A nanobody against an Actinomycetes AB hydrolase-1 domain protein

The site posed a problem of mixed chemistry. On this AB hydrolase-1 domain-containing protein from an Actinomycetes bacterium, hydrophobic helix side chains lay among glutamines and charged groups, so a binder had to cover the greasy surface without stranding its polar neighbours. All structures and binding effects here were computed, and none was tested experimentally.

Target sequence: MIVLALHGFTRAPHHLDALAIACAEQGWSCLRPELAPRWAPIMMNSTLHLNAISRRIAPRLQDEPVTIVGHSAGAAAGAWLATQLIQQQVNINGIVMVDGNDSPNHLIEKAWPLLQDTTIRAVLAPPSPCNRQGMLQKFLDENRPGITTVIPGSGHGDIEVLPSQMYRRICGDTSTSETKQQVLNAVLSAIEDIQEIS

Starting nanobody, numbered sequentially rather than by an antibody scheme: QVQLQESGGGLVQAGGSLRLSCAASGTGFRLLTAGWYRQAPGKEREFVAAISSSGRTKYADSVKGRFTISRDNAKNTVYLQMNSLKPEDTAVYYCAVVVRSLVTGKAGLYWGQGTQVTVSS

Predicted starting complex, target first:
């Protein structure tokens, strides 16, 4: 199985190093494309740019089932990429949304009608500015109840390897090593659950 | 290989009804999610309705209460019943289907060629 791991807005593939290490321990491959150059982070919200990424990565994804794991804006990019990769005959097992947001370009909303038979799980932090006060949780609870897990005390950036003072200041994160581990364990459990359903 | 045959479009007066059909033909696949999108001249393609393999439906706000999506799994066919049609419903309607290959297990997304719906005032 391949885990397609998608970083958040203004972030980079290496911020998901803890997830990649955990995938390796499970015997899973982890592919971590750069969704936007550092100088133009807004590009990860562009369907044209994401379509080009899908064509570039699809050949590497053809021979194994793929689970998408998207953090923050990477959840929105992941939902859109799922529709494009399915069109390119990639076997998408499902999507794990890690404290996700829909993008300003509404990528989750645009993808949603075509993902009705795609397994989705969400691992969420409590409401904060960085998850738009739990807006994705409300959407998922209304449209597909029973797929969300909220990790009490966790922060928006807890899936990432390095705590940032910017996460504390911008998102209000009060993260500890325990909440980071709880988030990682919940993401791994969601991947396993998707794999067993597939 | 999956082929989509769309039918049921045409010209109708405002307040009238049309029923669109999209038949997925071919062998060795299971029909999963299917739906309808539409595109008016000079506008982006927009979502209309979708139905999951379990029968769960979703509608655009602009068509709720007027349009009904349904499916016949024995015929691999999806229907869009369009009632109380308005001039703003004038568009080319495209069927979209997600299938799963019974041979490879891979999913695929296929689009119809489109059928014109014209609602005169």

In the starting model, the binder's Leu109, in CDR3, rested on the target's Ile86, Gln87 and Leu114, while framework residues Tyr37 and Phe47 covered target Leu114 and Pro113. CDR1 and CDR2 met the target loop carrying Gln116 and Asp117. Each candidate was made from the parent sequence, the best design up to that point, and all edits refer to the binder.

The first candidate, L32E+S52T+Y110D, was flagged for a large possible affinity loss. In the parent, Leu32 of CDR1 lay against target Asp117, Ser52 of CDR2 lay against Gln116, and Tyr110 of CDR3 grazed Gln89. The variant had no reliable pose. A glutamate beside Asp117 could have caused repulsion, though the edits could not be separated.

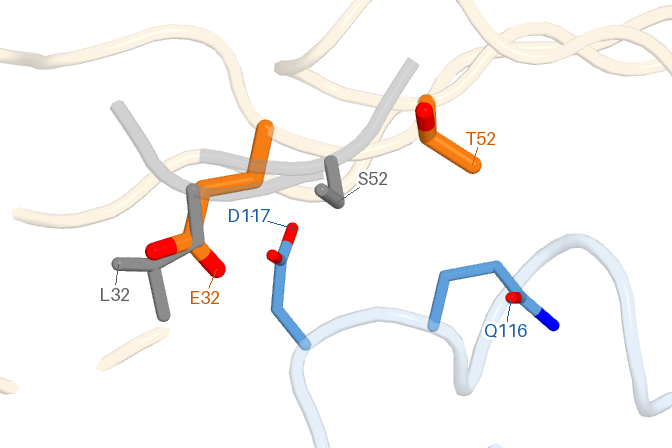
S52T and L32E near target Gln116 and Asp117, with old side chains gray, new ones orange and target residues blue. Throughout, dashed lines are the polar contacts of just the one model drawn; some don't hold up in repeat predictions, and the text doesn't count them.

Once S52G+K106R+A107L was in the sequence, predicted affinity was much higher, and this became the parent sequence. Ala107 had only brushed the target, whereas leucine packed against Ile86 and Asp117, plausibly filling empty space. Lys106 had hydrogen-bonded to the backbone of target Gln62; arginine instead bonded to the Gln89 backbone and lay along Asn91. Gly52 gave up the Gln116 contact. Elsewhere, binder Thr33 lost some contacts, but Val98 reached target Asp117, and target Lys110 gained a salt bridge from Glu44 and a backbone hydrogen bond from Tyr37.

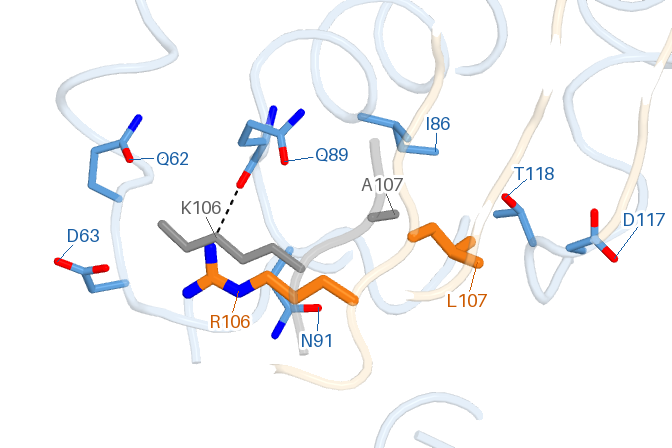
K106R and A107L with target Gln62, Ile86, Gln89, Asn91 and Asp117.

With R106Y+L109V, predicted binding came out far weaker than for the parent, and no dependable pose emerged. Leu109 had spanned target Thr83, Ile86, Gln87 and Leu114, and the shorter valine may have lacked that reach. Tyrosine also removed Arg106's charge and flexibility.

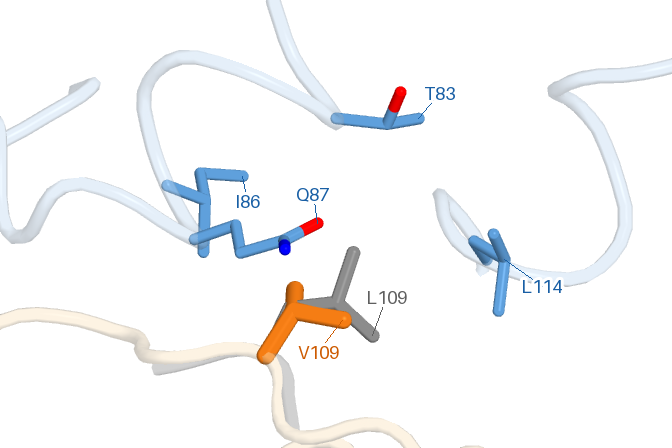
L109V overlaid on the parent's pose, beside target Thr83, Ile86, Gln87 and Leu114.

R106T+G108V+L109S drew a flag for a large possible loss of affinity. The model could not place it convincingly. Serine offered little to the hydrophobic patch under Leu109, threonine shortened the side chain reaching target Asn91, and valine added bulk where Gly108 had skimmed Ile86.

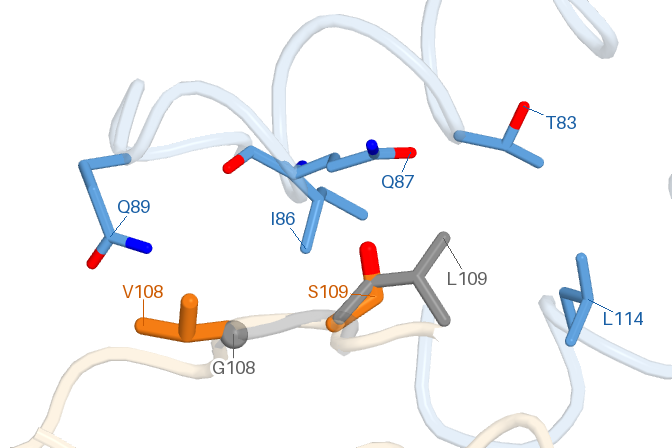
L109S and G108V overlaid on the parent's pose, near target Ile86, Gln89 and Leu114.

After K58Y+V99T, expected affinity was higher, and both edits were carried into the parent sequence. Lys58 of CDR2 had hydrogen-bonded to target Asn143. Tyrosine both packed against and hydrogen-bonded to Gln116, a natural pairing of a hydroxyl-bearing ring with an amide. Binder Thr33 also regained a backbone hydrogen bond to Asp117. Position 99 made no lasting contact as either residue, although an indirect contribution remained possible.

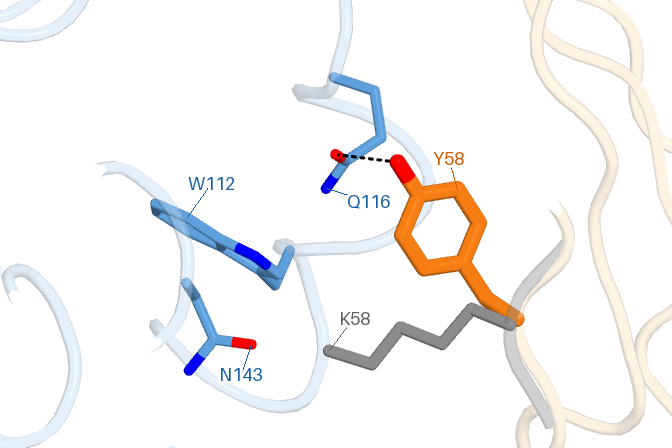
K58Y with target Trp112, Gln116 and Asn143.

With Y58L+L109H, modelled binding fell far below the parent's, with no trustworthy pose. Leucine could not reproduce Tyr58's hydrogen bond to target Gln116, and histidine brought a polar ring to the patch formed by Ile86 and Leu114.

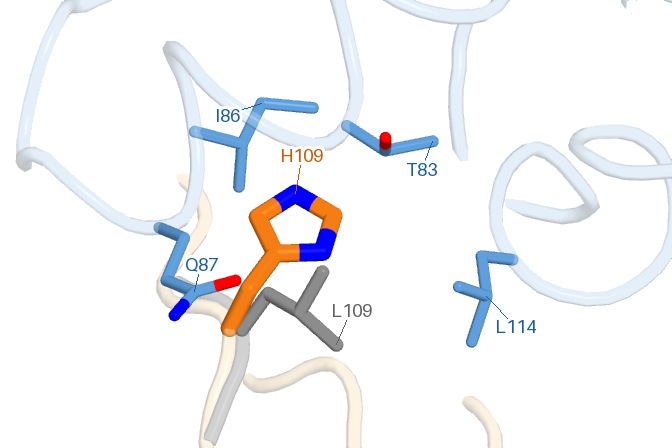
L109H overlaid on the parent's pose, beside target Thr83, Ile86, Gln87 and Leu114.

The flag on V98R+Y110N was for a possible steep drop in affinity. Val98 of CDR3 had packed against target Asp117, and Tyr110 had lightly touched Gln89. Arginine might seem a good partner for aspartate, but no credible pose was found. Its bulk may have crowded the site, or the loop may have needed the tyrosine.

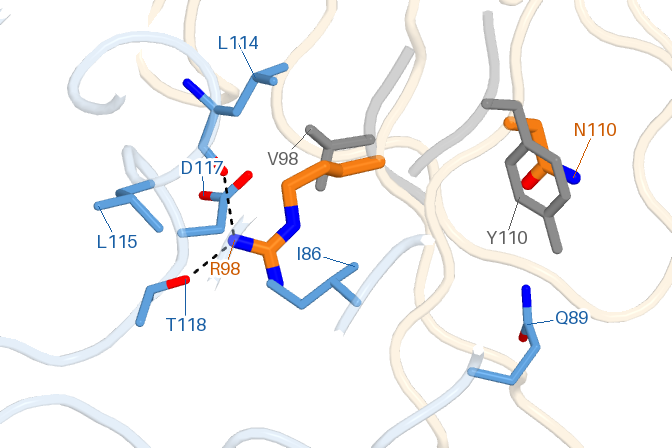
V98R and Y110N with target Ile86, Gln89, Leu114 and Asp117.

Once L32P+R106G+Y110D was introduced, computed affinity was much lower and the pose uncertain. The edits replaced side chains that had met target Asp117, Asn91 and Gln89, respectively. Proline restricts a backbone and glycine loosens it, so both binder loops may also have changed shape.

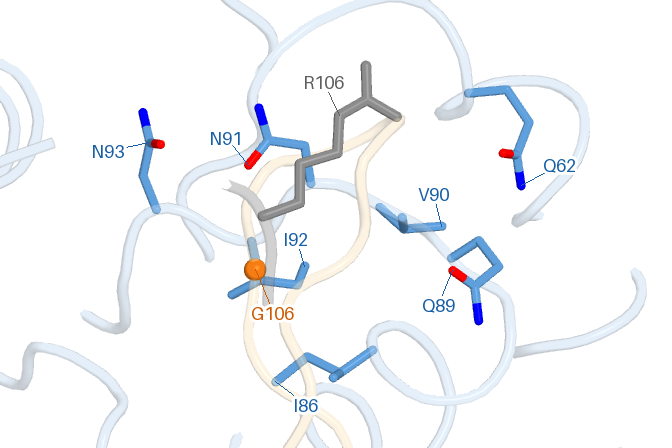
R106G overlaid on the parent's pose, near target Gln62, Gln89 and Asn91.

With Y58S+V98T+G108L, predicted binding came out far weaker, although the candidate still docked. Ser58 lost tyrosine's hold on target Gln116. Thr98 exchanged packing for a hydrogen bond to Asp117, and Leu108 packed on Gln89 where glycine had brushed Ile86. New contacts evidently did not guarantee a better design; burying a hydroxyl or replacing a loop glycine can carry a cost.

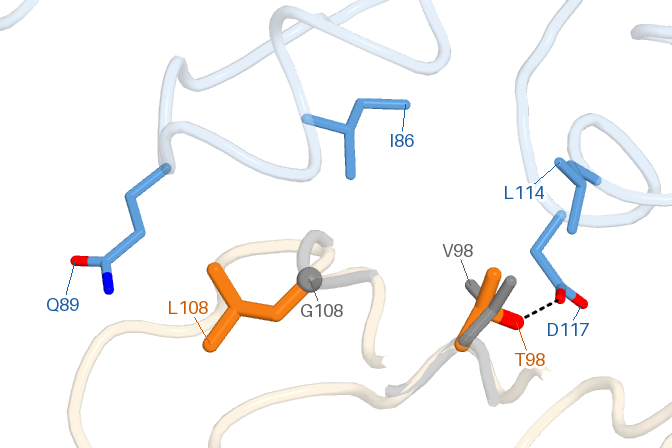
V98T and G108L with target Ile86, Gln89, Leu114 and Asp117.

L32W+Y110F was flagged for a large possible affinity loss. Trp32 lay against target Asp117 as leucine had, and Phe110 lost only a marginal touch on Gln89. Further away, however, the Glu44 salt bridge to target Lys110 disappeared, as did the packing of binder Val98 on Asp117 and binder Trp111 on Leu114. The larger ring at 32 may have nudged the whole nanobody.

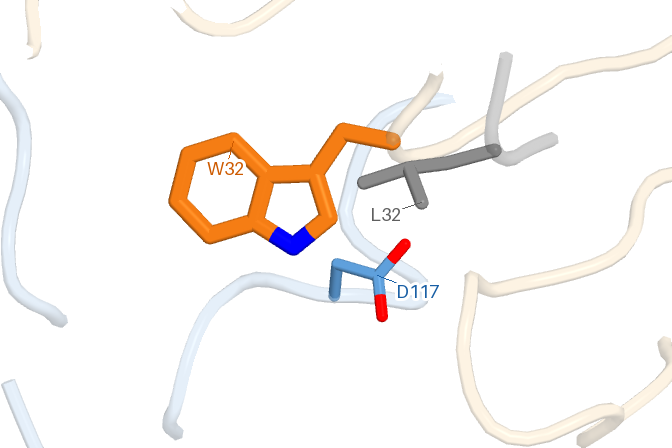
L32W beside target Asp117.

Once G52S+Y58P+R106K was in place, predicted affinity was essentially unchanged, and the parent was retained. Lys106 lay along target Asn91 as arginine had, and hydrogen-bonded to the Gln89 backbone. Position 52 stayed out of steady contact. Pro58 abandoned Gln116, but binder Thr33 now packed there; binder Trp111 also packed on Gln87, while Tyr37 lost its bond to target Lys110. Tyr58 was therefore replaceable in this context. Since 52 and 106 had both reverted without net cost, Leu107 looked the likeliest source of the second candidate's gain.

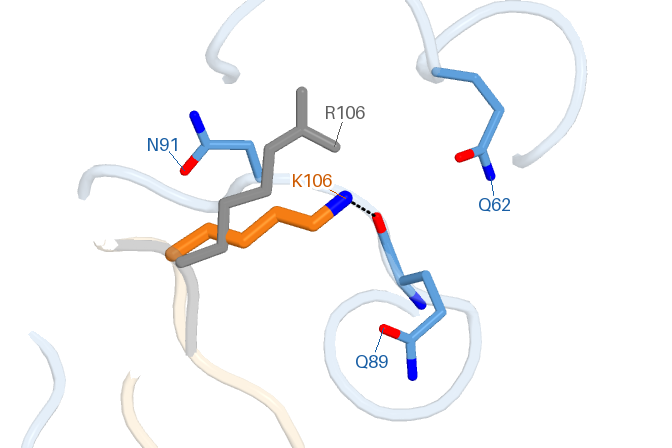
R106K with target Gln62, Gln89 and Asn91.

With R106Y+L109S, expected binding was far weaker than the parent's, and the model found no secure placement. Serine probably left target Ile86 and Leu114 poorly covered, while a stiff ring replaced the flexible chain along Asn91.

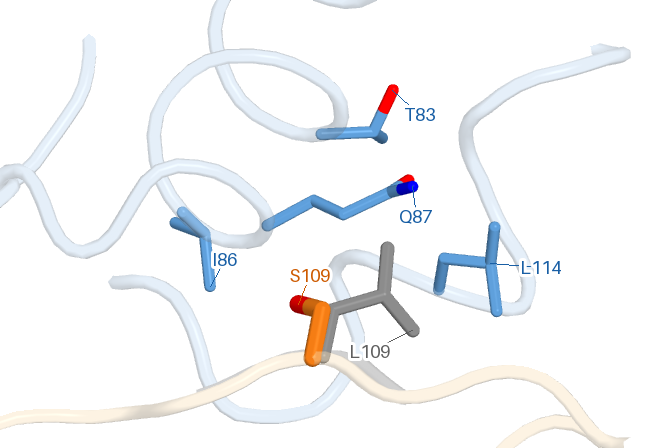
L109S overlaid on the parent's pose, beside target Thr83, Ile86, Gln87 and Leu114.

T33V+L109N raised a flag for a possible severe affinity loss, without a reliable pose. Both edits roughly preserved size but reversed polarity. Valine lacked the hydroxyl with which Thr33 had bonded to target Asp117, and asparagine put an amide where leucine had covered Ile86 and Leu114.

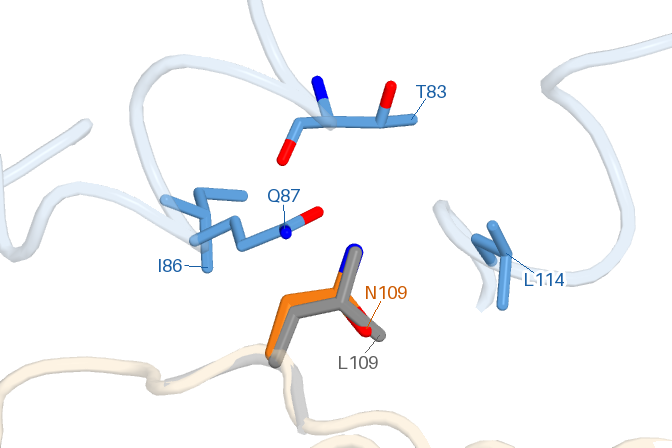
L109N overlaid on the parent's pose, beside target Thr83, Ile86, Gln87 and Leu114.

After R100E+R106F+L109R, computed affinity was much lower and the docking unresolved. Arg100 of CDR3 had grazed target Asp117, so glutamate risked repulsion. Phenylalanine removed the basic side chain beside Asn91, and Arg109 brought a charge to the hydrophobic patch.

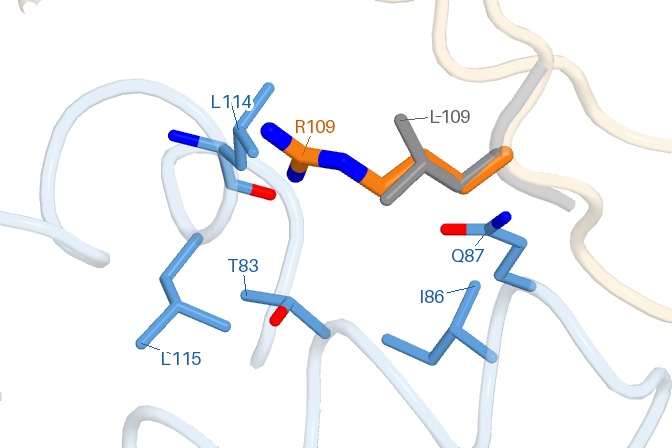
L109R overlaid on the parent's pose, near target Thr83, Ile86, Gln87 and Leu114.

With L32T+T33I+L107Y, predicted binding came out far weaker, again without a credible pose. All three positions had touched target Asp117. Threonine shortened Leu32, isoleucine removed Thr33's hydroxyl, and tyrosine may have been too large for Leu107's place among Ile86, Asp117 and Thr118.

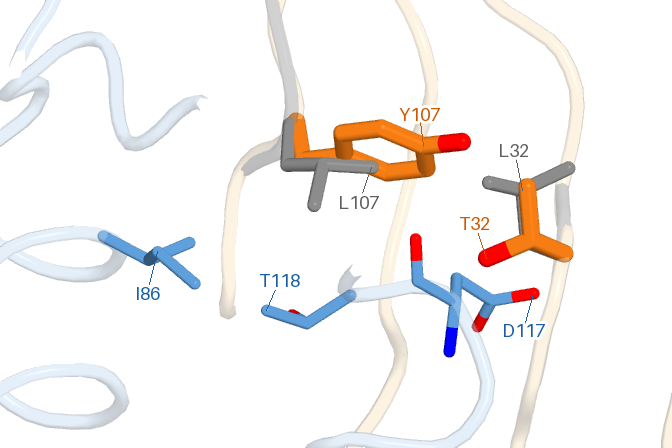
L107Y and L32T overlaid on the parent's pose, with target Ile86, Asp117 and Thr118.

The best design overall was the fifth candidate, carrying S52G+K58Y+V99T+K106R+A107L. It had a confidently modelled interface and was predicted to bind far better than the start.

Final sequence: QVQLQESGGGLVQAGGSLRLSCAASGTGFRLLTAGWYRQAPGKEREFVAAIGSSGRTYYADSVKGRFTISRDNAKNTVYLQMNSLKPEDTAVYYCAVVTRSLVTGRLGLYWGQGTQVTVSS

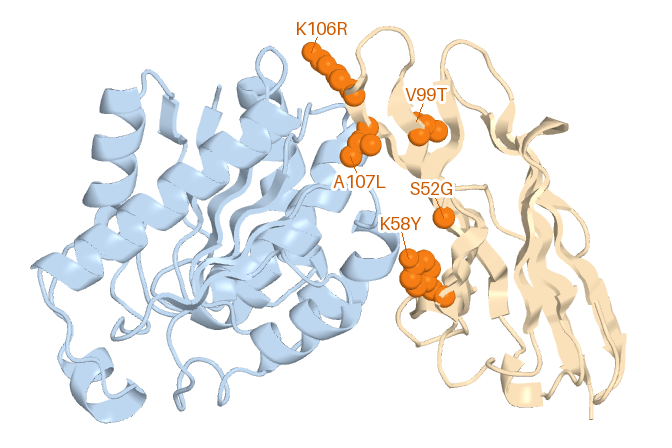
The final complex, target pale blue and binder pale orange, with side chains that differ from the start as orange spheres.

For this target, the predictions favored leucines at binder positions 107 and 109, covering Ile86 and Leu114, and a long basic side chain at 106 beside Asn91. Around target Asp117, they favored the hydrogen bonds of Thr33, flanked by the aliphatic Leu32 and Val98. Tyr58 suited target Gln116 but was not indispensable. The binder's framework completed the interface, with Phe47 on target Pro113, Tyr37 and Trp111 on Leu114, and Glu44 paired with target Lys110. The predictions disfavored smaller or polar residues at 109, acids or extra bulk near Asp117, and replacement of binder Gly108 or Tyr110, although each of these was seen only alongside other edits.